The target was an HPr family phosphocarrier protein from Bacillota.

Target sequence: MTEKDVTISIPAGLTAKTVTVIVEKANSFSSSIVFESDHRRVNGKSLLGVLSLGLKCGDTFALSASGDDEIDAVEALSAML

Starting minibinder sequence: SSTNELKVLQKLLSEDQLEEFLDIVREARDKGDIDETFKAFFKYLAKKQGPEKVRDFIKRVVKEHGVDIDVDEVLAN

A model of the two together, with the target as the first chain:
Amino acid sequence: MTEKDVTISIPAGLTAKTVTVIVEKANSFSSSIVFESDHRRVNGKSLLGVLSLGLKCGDTFALSASGDDEIDAVEALSAML
Amino acid sequence: SSTNELKVLQKLLSEDQLEEFLDIVREARDKGDIDETFKAFFKYLAKKQGPEKVRDFIKRVVKEHGVDIDVDEVLAN
Repeated sequence: MTEKDVTISIPAGLTAKTVTVIVEKANSFSSSIVFESDHRRVNGKSLLGVLSLGLKCGDTFALSASGDDEIDAVEALSAML
Repeated sequence: SSTNELKVLQKLLSEDQLEEFLDIVREARDKGDIDETFKAFFKYLAKKQGPEKVRDFIKRVVKEHGVDIDVDEVLAN
């Protein structure tokens, strides 16, 4: 398992378009992916899951991945945020 | 699966409607209840598409996300 705290640097925050792109990228990895914010854990491959966190610019969440490509998954997804 | 969820949502809602959902979620976030967030989304989706059109999809989302929501009750209001 690879875990990293990510702070949203995108000025508009995570728009629905941005979350869609992130979730599409997450679905390209074989690893399980979890976003956790304020005691809520969601499947990072789920559009509704990630949207339900309501992440804004300046928010910090925990990004974790577990699987064969877990390091690549965390690196790629964190770079988009 | 999560890929199927994405395709269904993109078919049901425009990007603008997903953005409106995100606004609802952000407003409800201070309450800290994921069940309330999903309930707000289901009411929005049913309002935009009609409750009968989306009922089976919403029931699947409830099952997949493990939320404690009576879908028939929520869509009746």

The structures described here, and every verdict on whether a change strengthened, weakened or preserved binding, came from computation rather than measurement.

The first trial was p.Glu5Met, in helix 1 of the binder, where the glutamate hydrogen-bonded to the target's Ser46 and the backbone of Leu47 and lay against Leu48. The predicted effect was negative, and the starting design was kept. The variant could not be placed reliably on the target, probably because methionine cannot reproduce the hydrogen bonds of a carboxylate.

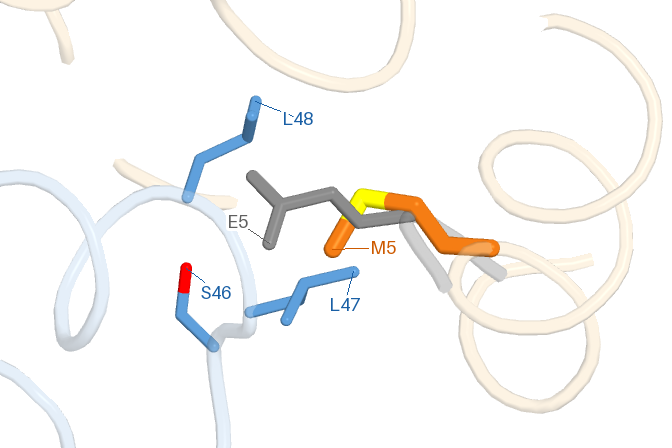
The p.Glu5Met replacement beside target Ser46, Leu47 and Leu48, with the old side chain in gray, the new one in orange and the target's residues in blue. Dashes in these pictures mark polar contacts in a single prediction; the discussion ignores those that don't recur across predictions.

Next came p.Val25Leu in helix 2, at a valine that rested on the target's Ser52. This was predicted to impair binding and was not retained. No dependable model of the complex emerged, but a plausible reading is that the longer leucine needed more room than the gap above Ser52 offered.

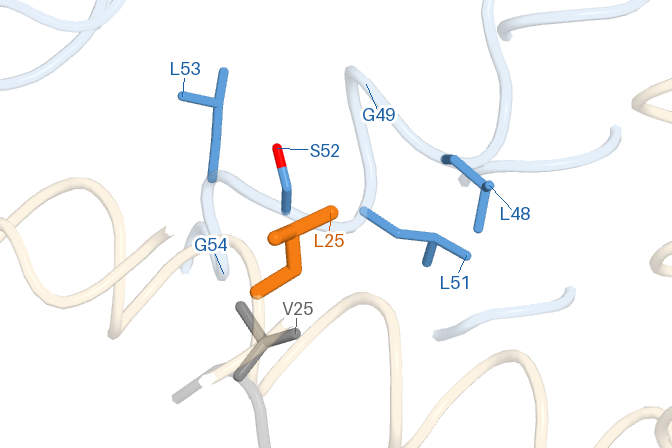
The p.Val25Leu variant laid onto the earlier design's pose, with target Leu48, Gly49 and Leu51 through Gly54.

In helix 4, p.Glu64Asp shortened an acidic side chain that had no consistent contact with the target. Predicted affinity increased, making this the best design so far. The aspartate also stayed clear of the target, although elsewhere the backbone of binder Gly32 gained a hydrogen bond to target Arg40. Any benefit was presumably indirect, and the local contacts did not explain it.

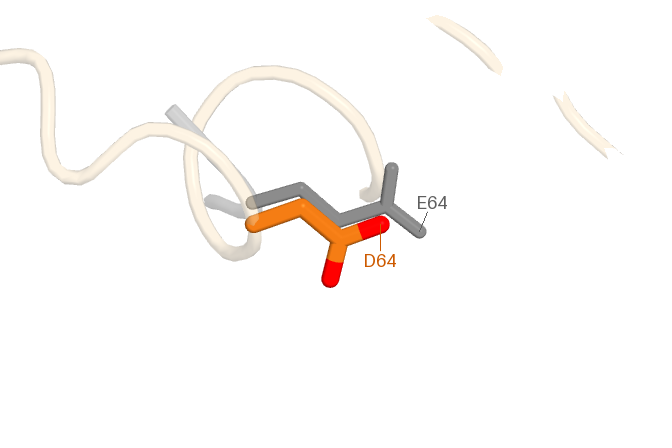
The p.Glu64Asp replacement, with no target residue near enough to be drawn.

On that background, p.Glu5Leu replaced a glutamate that hydrogen-bonded to target Ser46 and to the backbone of both Leu47 and Leu48. It was predicted to be severely damaging and was discarded. The binder's placement became uncertain. Backbone amides near the start of a helix often lack partners and suit a carboxylate, and leucine probably left those of the target unsatisfied.

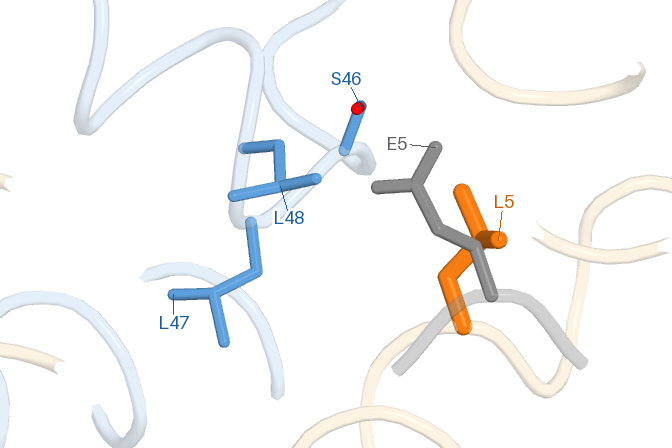
The p.Glu5Leu replacement with target Ser46, Leu47 and Leu48.

One turn along helix 1, p.Leu9Phe altered a leucine nestled against the target's Leu47 and Leu48. The replacement was expected to reduce affinity, so Leu9 stayed. Phenylalanine reached the same leucines, and binder Phe21 picked up Leu48, but Glu5 lost its contact and backbone hydrogen bond with Leu48, and the backbone of binder Arg29 let go of target Arg40. The bulkier ring may have disturbed the seating of the neighbouring glutamate.

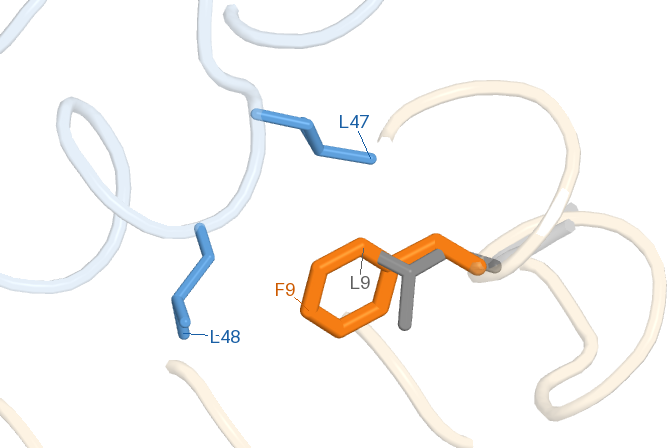
The p.Leu9Phe replacement with target Leu47 and Leu48.

The following trial, p.Phe21Val, removed a helix 2 ring that leaned on target Leu51. It was predicted to be tolerated, with no clear gain, and was not carried forward. Valine only grazed Leu51, while binder Arg29 gained a hydrogen bond to the backbone of target Leu53 and moved away from the like charge of Lys56. Either the ring contributed little in this design, or the adjustment at Arg29 offset its loss.

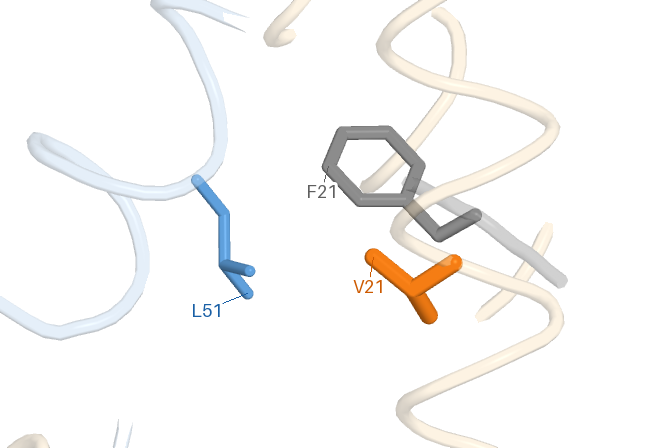
The p.Phe21Val replacement with target Leu51.

Also in helix 2, p.Leu18Tyr changed a leucine in contact with target Leu47. Predicted affinity decreased sharply, and the leucine was kept. With no trustworthy arrangement of the complex, the cause could only be inferred: tyrosine may have pushed its hydroxyl into a largely nonpolar site with no partner for it.

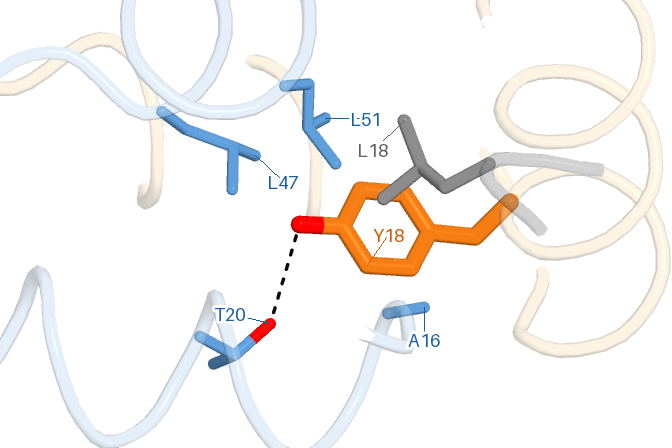
The p.Leu18Tyr replacement with target Ala16, Thr20, Leu47 and Leu51.

In helix 3, p.Phe41Leu replaced a ring that lay against target Leu48. The predicted effect was negative, and the best design so far stood. Leucine still met Leu48, and binder Phe57 now reached it too, but the backbone hydrogen bonds from binder Arg29 and Gly32 to target Arg40 disappeared. The smaller side chain may have let the binder's core settle differently, with consequences at the edge of the interface.

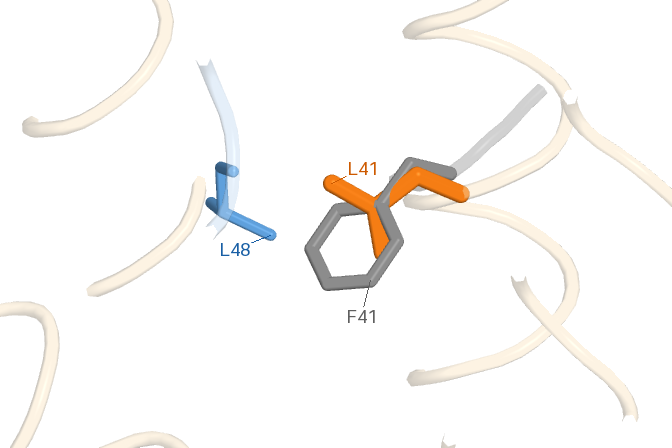
The p.Phe41Leu replacement with target Leu48.

The p.Glu5Met replacement was then tried in the design carrying Asp64, where Glu5 bonded to target Ser46 and the backbone of Leu47 and Leu48. Here it was predicted to impair binding greatly, and it was dropped. Again the binder found no well-defined position. Since both flexible methionine and branched leucine had fared badly, the missing polar group was a likelier cause than shape.

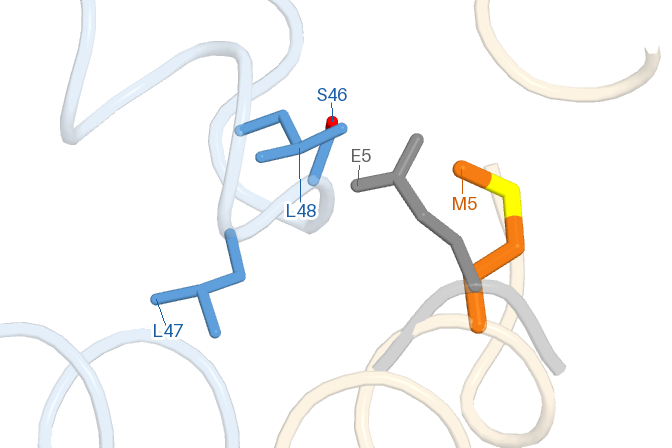
The p.Glu5Met replacement in the Asp64 design, with target Ser46, Leu47 and Leu48.

With p.Val25Ala, the valine resting on target Ser52 was cut back to a methyl group. This was predicted to be advantageous, and it joined Asp64 in the best design so far. Alanine still touched Ser52, binder Phe21 gained Leu48 and Ser52, and binder Ile34 also reached Ser52. In exchange, binder Thr37 lost Ser52 and the backbone hydrogen bonds to target Arg40 were given up. Taken with the leucine result, this suggested that a small residue at position 25 let its neighbours close around the target helix.

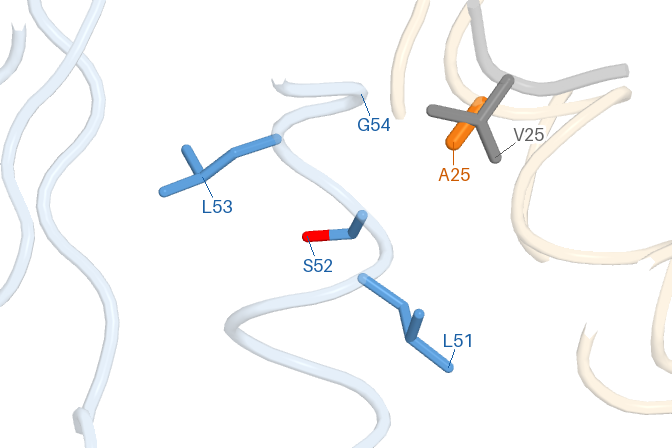
The p.Val25Ala replacement with target Leu51, Ser52, Leu53 and Gly54.

The next trial, p.Leu18Met, returned to the binder leucine that touched target Leu47. Predicted affinity was essentially unchanged, and the replacement was not adopted. Methionine brushed Ala16, Thr20, Leu47 and Leu51, while binder Arg29 traded its contact with target Gly54 for a salt bridge to Asp38. A flexible nonpolar chain was apparently an adequate substitute, its light contacts being worth about as much as the leucine's firmer one.

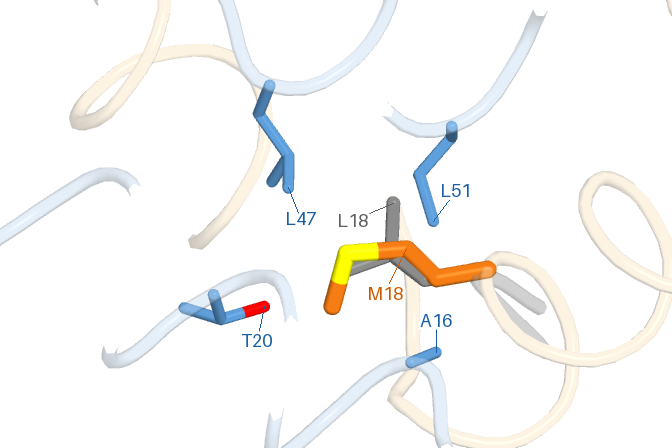
The p.Leu18Met replacement with target Ala16, Thr20, Leu47 and Leu51.

In helix 3, p.Phe38Val took away a ring lying over target Ser52. It was predicted to be damaging and was set aside. Valine made no lasting contact with the target, and binder Glu5 lost its hydrogen bonds to the backbone of Leu47 and Leu48. Helix 1 gained contacts with target Asn27 and Val23, through Thr3 and Leu6, but these evidently did not compensate. The ring probably both covered the target surface and helped hold the binder in register.

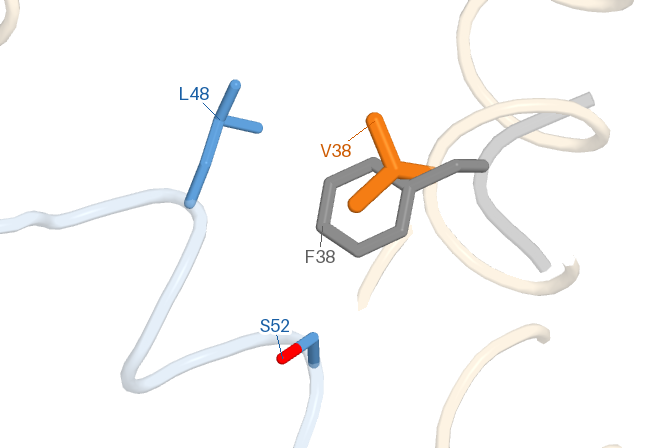
The p.Phe38Val replacement with target Leu48 and Ser52.

Then p.Leu18Phe put a ring in place of the leucine beside target Leu47. The predicted effect was neutral, so Leu18 remained. Phenylalanine contacted both Leu47 and Leu51, and the backbone of binder Thr3 gained a hydrogen bond to target Asn27. The site therefore seemed to have room for a ring, which pointed to the hydroxyl as tyrosine's problem, although tyrosine had been tested before Ala25 was introduced.

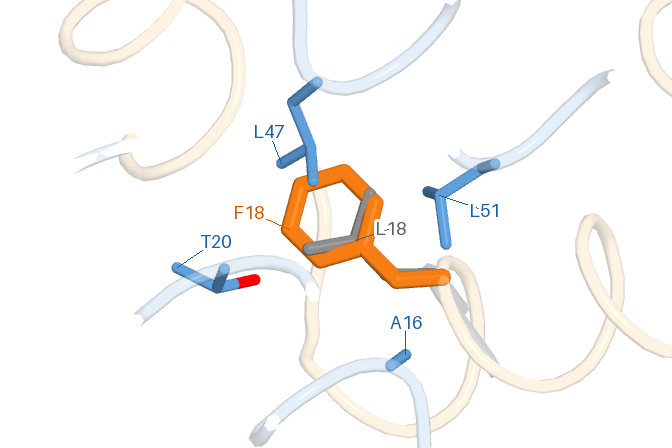
The p.Leu18Phe replacement with target Ala16, Thr20, Leu47 and Leu51.

Back in helix 1, p.Gln10Lys changed a glutamine that hydrogen-bonded to target Glu24. It was expected to enhance affinity and was added to the best design so far. Lysine formed a salt bridge with Glu24, and binder Leu22 gained a contact with target Ala16. Pairing the carboxylate with a positive charge instead of a neutral amide was the likely source of the gain.

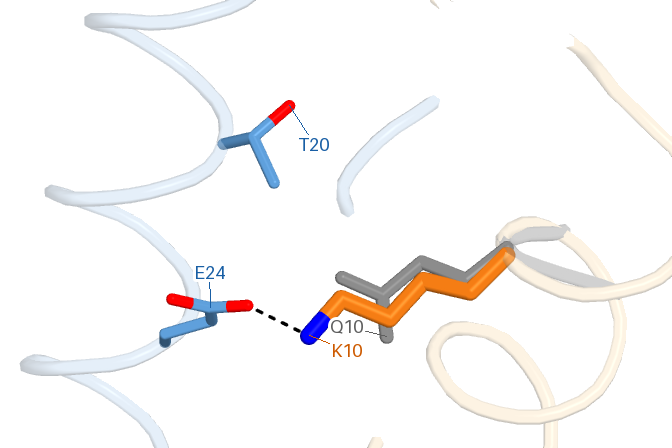
The p.Gln10Lys replacement with target Thr20 and Glu24.

The p.Ile58Ala replacement trimmed a helix 4 residue that had no regular contact with the target. It was predicted to improve binding, and the best design so far now carried Ala58 as well. Alanine did not reach the target either, and the only interface changes were losses, of binder Glu15 with target Lys17 and of binder Ile34 with target Arg40. The contacts did not account for the result, which may have reflected a change within the binder's own fold.

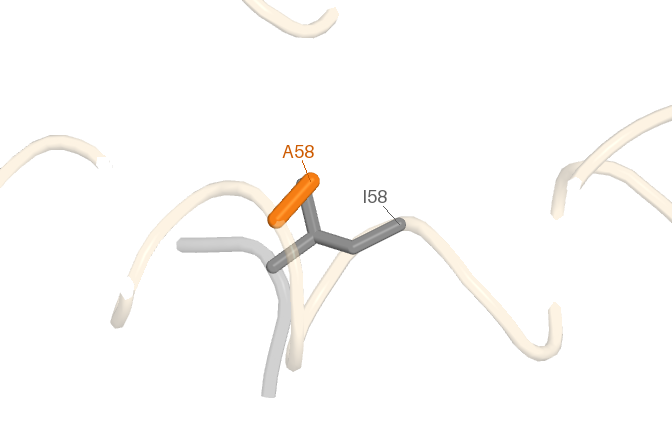
The p.Ile58Ala replacement, with no target residue within drawing range.

By the time of p.Phe38Met, the binder's ring lay against both Leu48 and Ser52 of the target. The predicted effect was strongly negative, and phenylalanine was retained. Methionine made only glancing contact with Leu48 and none with Ser52. As with valine, being nonpolar was not enough, suggesting that this position needed the breadth and rigidity of the ring.

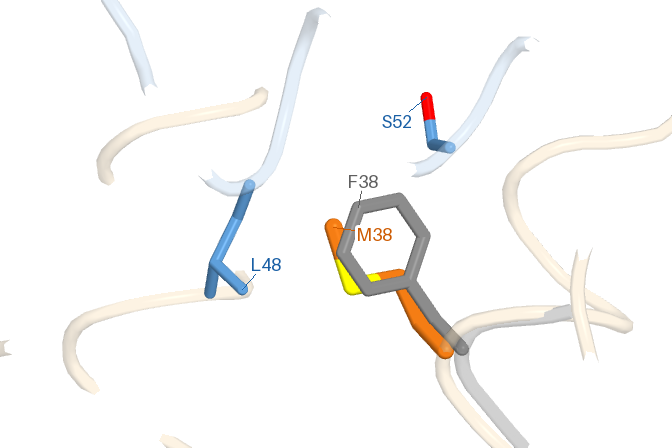
The p.Phe38Met replacement with target Leu48 and Ser52.

In helix 2, p.Arg26Ser shortened an arginine that hydrogen-bonded to the backbone of target Leu14 and Leu55 and ran alongside Gly54 and Lys56. This was expected to reduce affinity substantially and was not kept. Serine made a hydrogen bond to Lys56 but lost the backbone bonds. Binder Leu18, Phe21 and Leu22 also lost contacts with Leu51, Ser52 and Gly54, respectively, despite gains at binder Glu5, Glu15 and Thr37. The long arginine, able to donate hydrogen bonds to backbone carbonyls on separate target loops, had probably pinned helix 2 in place.

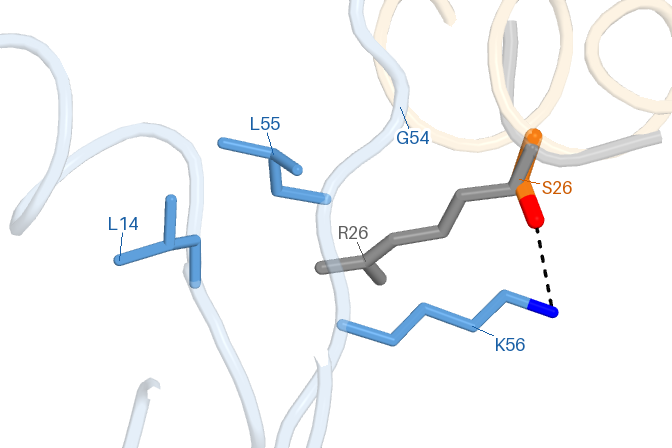
The p.Arg26Ser replacement with target Leu14, Gly54, Leu55 and Lys56.

Near the binder's N terminus, p.Ser2Asn enlarged a serine that sat against target Lys45. Predicted affinity decreased, so Ser2 stayed. Asparagine kept that contact and added a hydrogen bond to target Asn43, and binder Glu15, Thr37 and Phe41 gained contacts. However, binder Leu18 lost target Leu51, and Phe21 and Ile34 lost Ser52. The new bond at the rim may have come at the cost of a poorer fit in the centre.

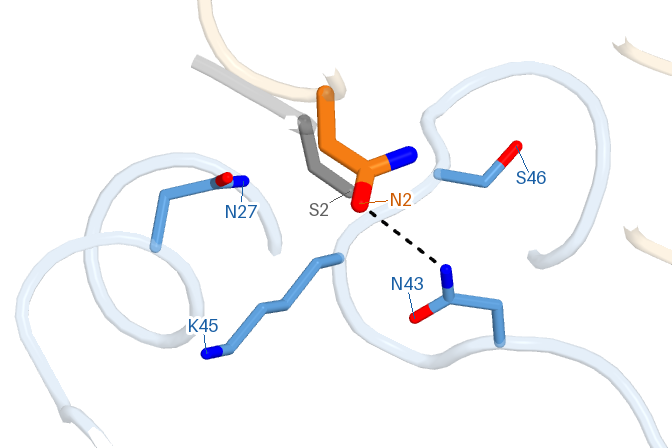
The p.Ser2Asn replacement with target Asn27, Asn43, Lys45 and Ser46.

In helix 3, p.Thr37Leu replaced a threonine that only skimmed target Ser52. It was predicted to impair binding and was left out. Leucine settled against Ser52, but binder Ile34 lost that residue and met target Arg40 instead. New contacts of binder Glu15 with target Lys17 and binder Arg29 with target Asp38 did not make up the difference. Extra bulk near Ser52 seemed to displace an existing contact rather than add to it.

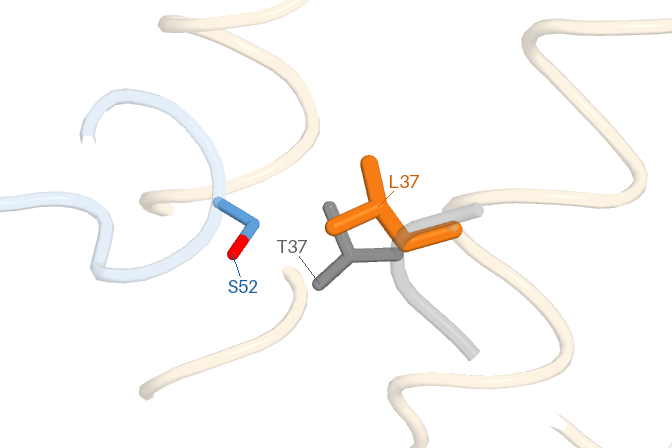
The p.Thr37Leu replacement with target Ser52.

The best design overall carried p.Gln10Lys + p.Val25Ala + p.Ile58Ala + p.Glu64Asp. Its predicted affinity was far higher than that of the starting design, and its interface was modelled with confidence.

Final sequence: SSTNELKVLKKLLSEDQLEEFLDIAREARDKGDIDETFKAFFKYLAKKQGPEKVRDFAKRVVKDHGVDIDVDEVLAN

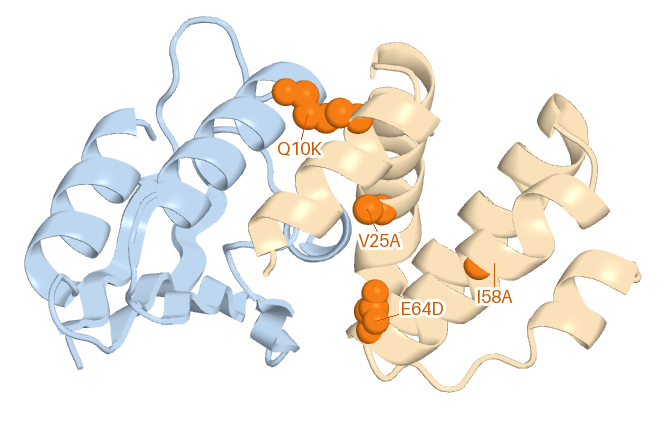
The whole final complex, with the target in pale blue, the binder in pale orange and the side chains that differ from the start as orange spheres.

For this target, the predictions favored a close nonpolar fit around its Leu47, Leu48, Leu51 and Ser52, held by polar anchors on either side. The binder's anchors were Glu5, whose carboxylate bonded to target Ser46, and Arg26, which reached the backbone of target Leu14 and Leu55. A positive charge at binder position 10 suited target Glu24. Binder Arg29 with target Asp59 and binder His65 with target Ser46 added polar contacts, though neither position was varied.

In the centre, the predictions favored phenylalanine at binder positions 38 and 41, leucine at 9 and a small residue at 25. Position 18 accepted leucine, methionine or phenylalanine, and position 21 accepted valine in the one design where it was tried. Away from the interface, Ala58 and Asp64 were preferred for reasons the contacts did not reveal. The changes predicted to be worth avoiding were a nonpolar residue at 5, a short one at 26, loss of the ring at 38 or 41, tyrosine at 18, and added bulk at 2, 9, 25 or 37, even where the larger side chain made a new contact of its own.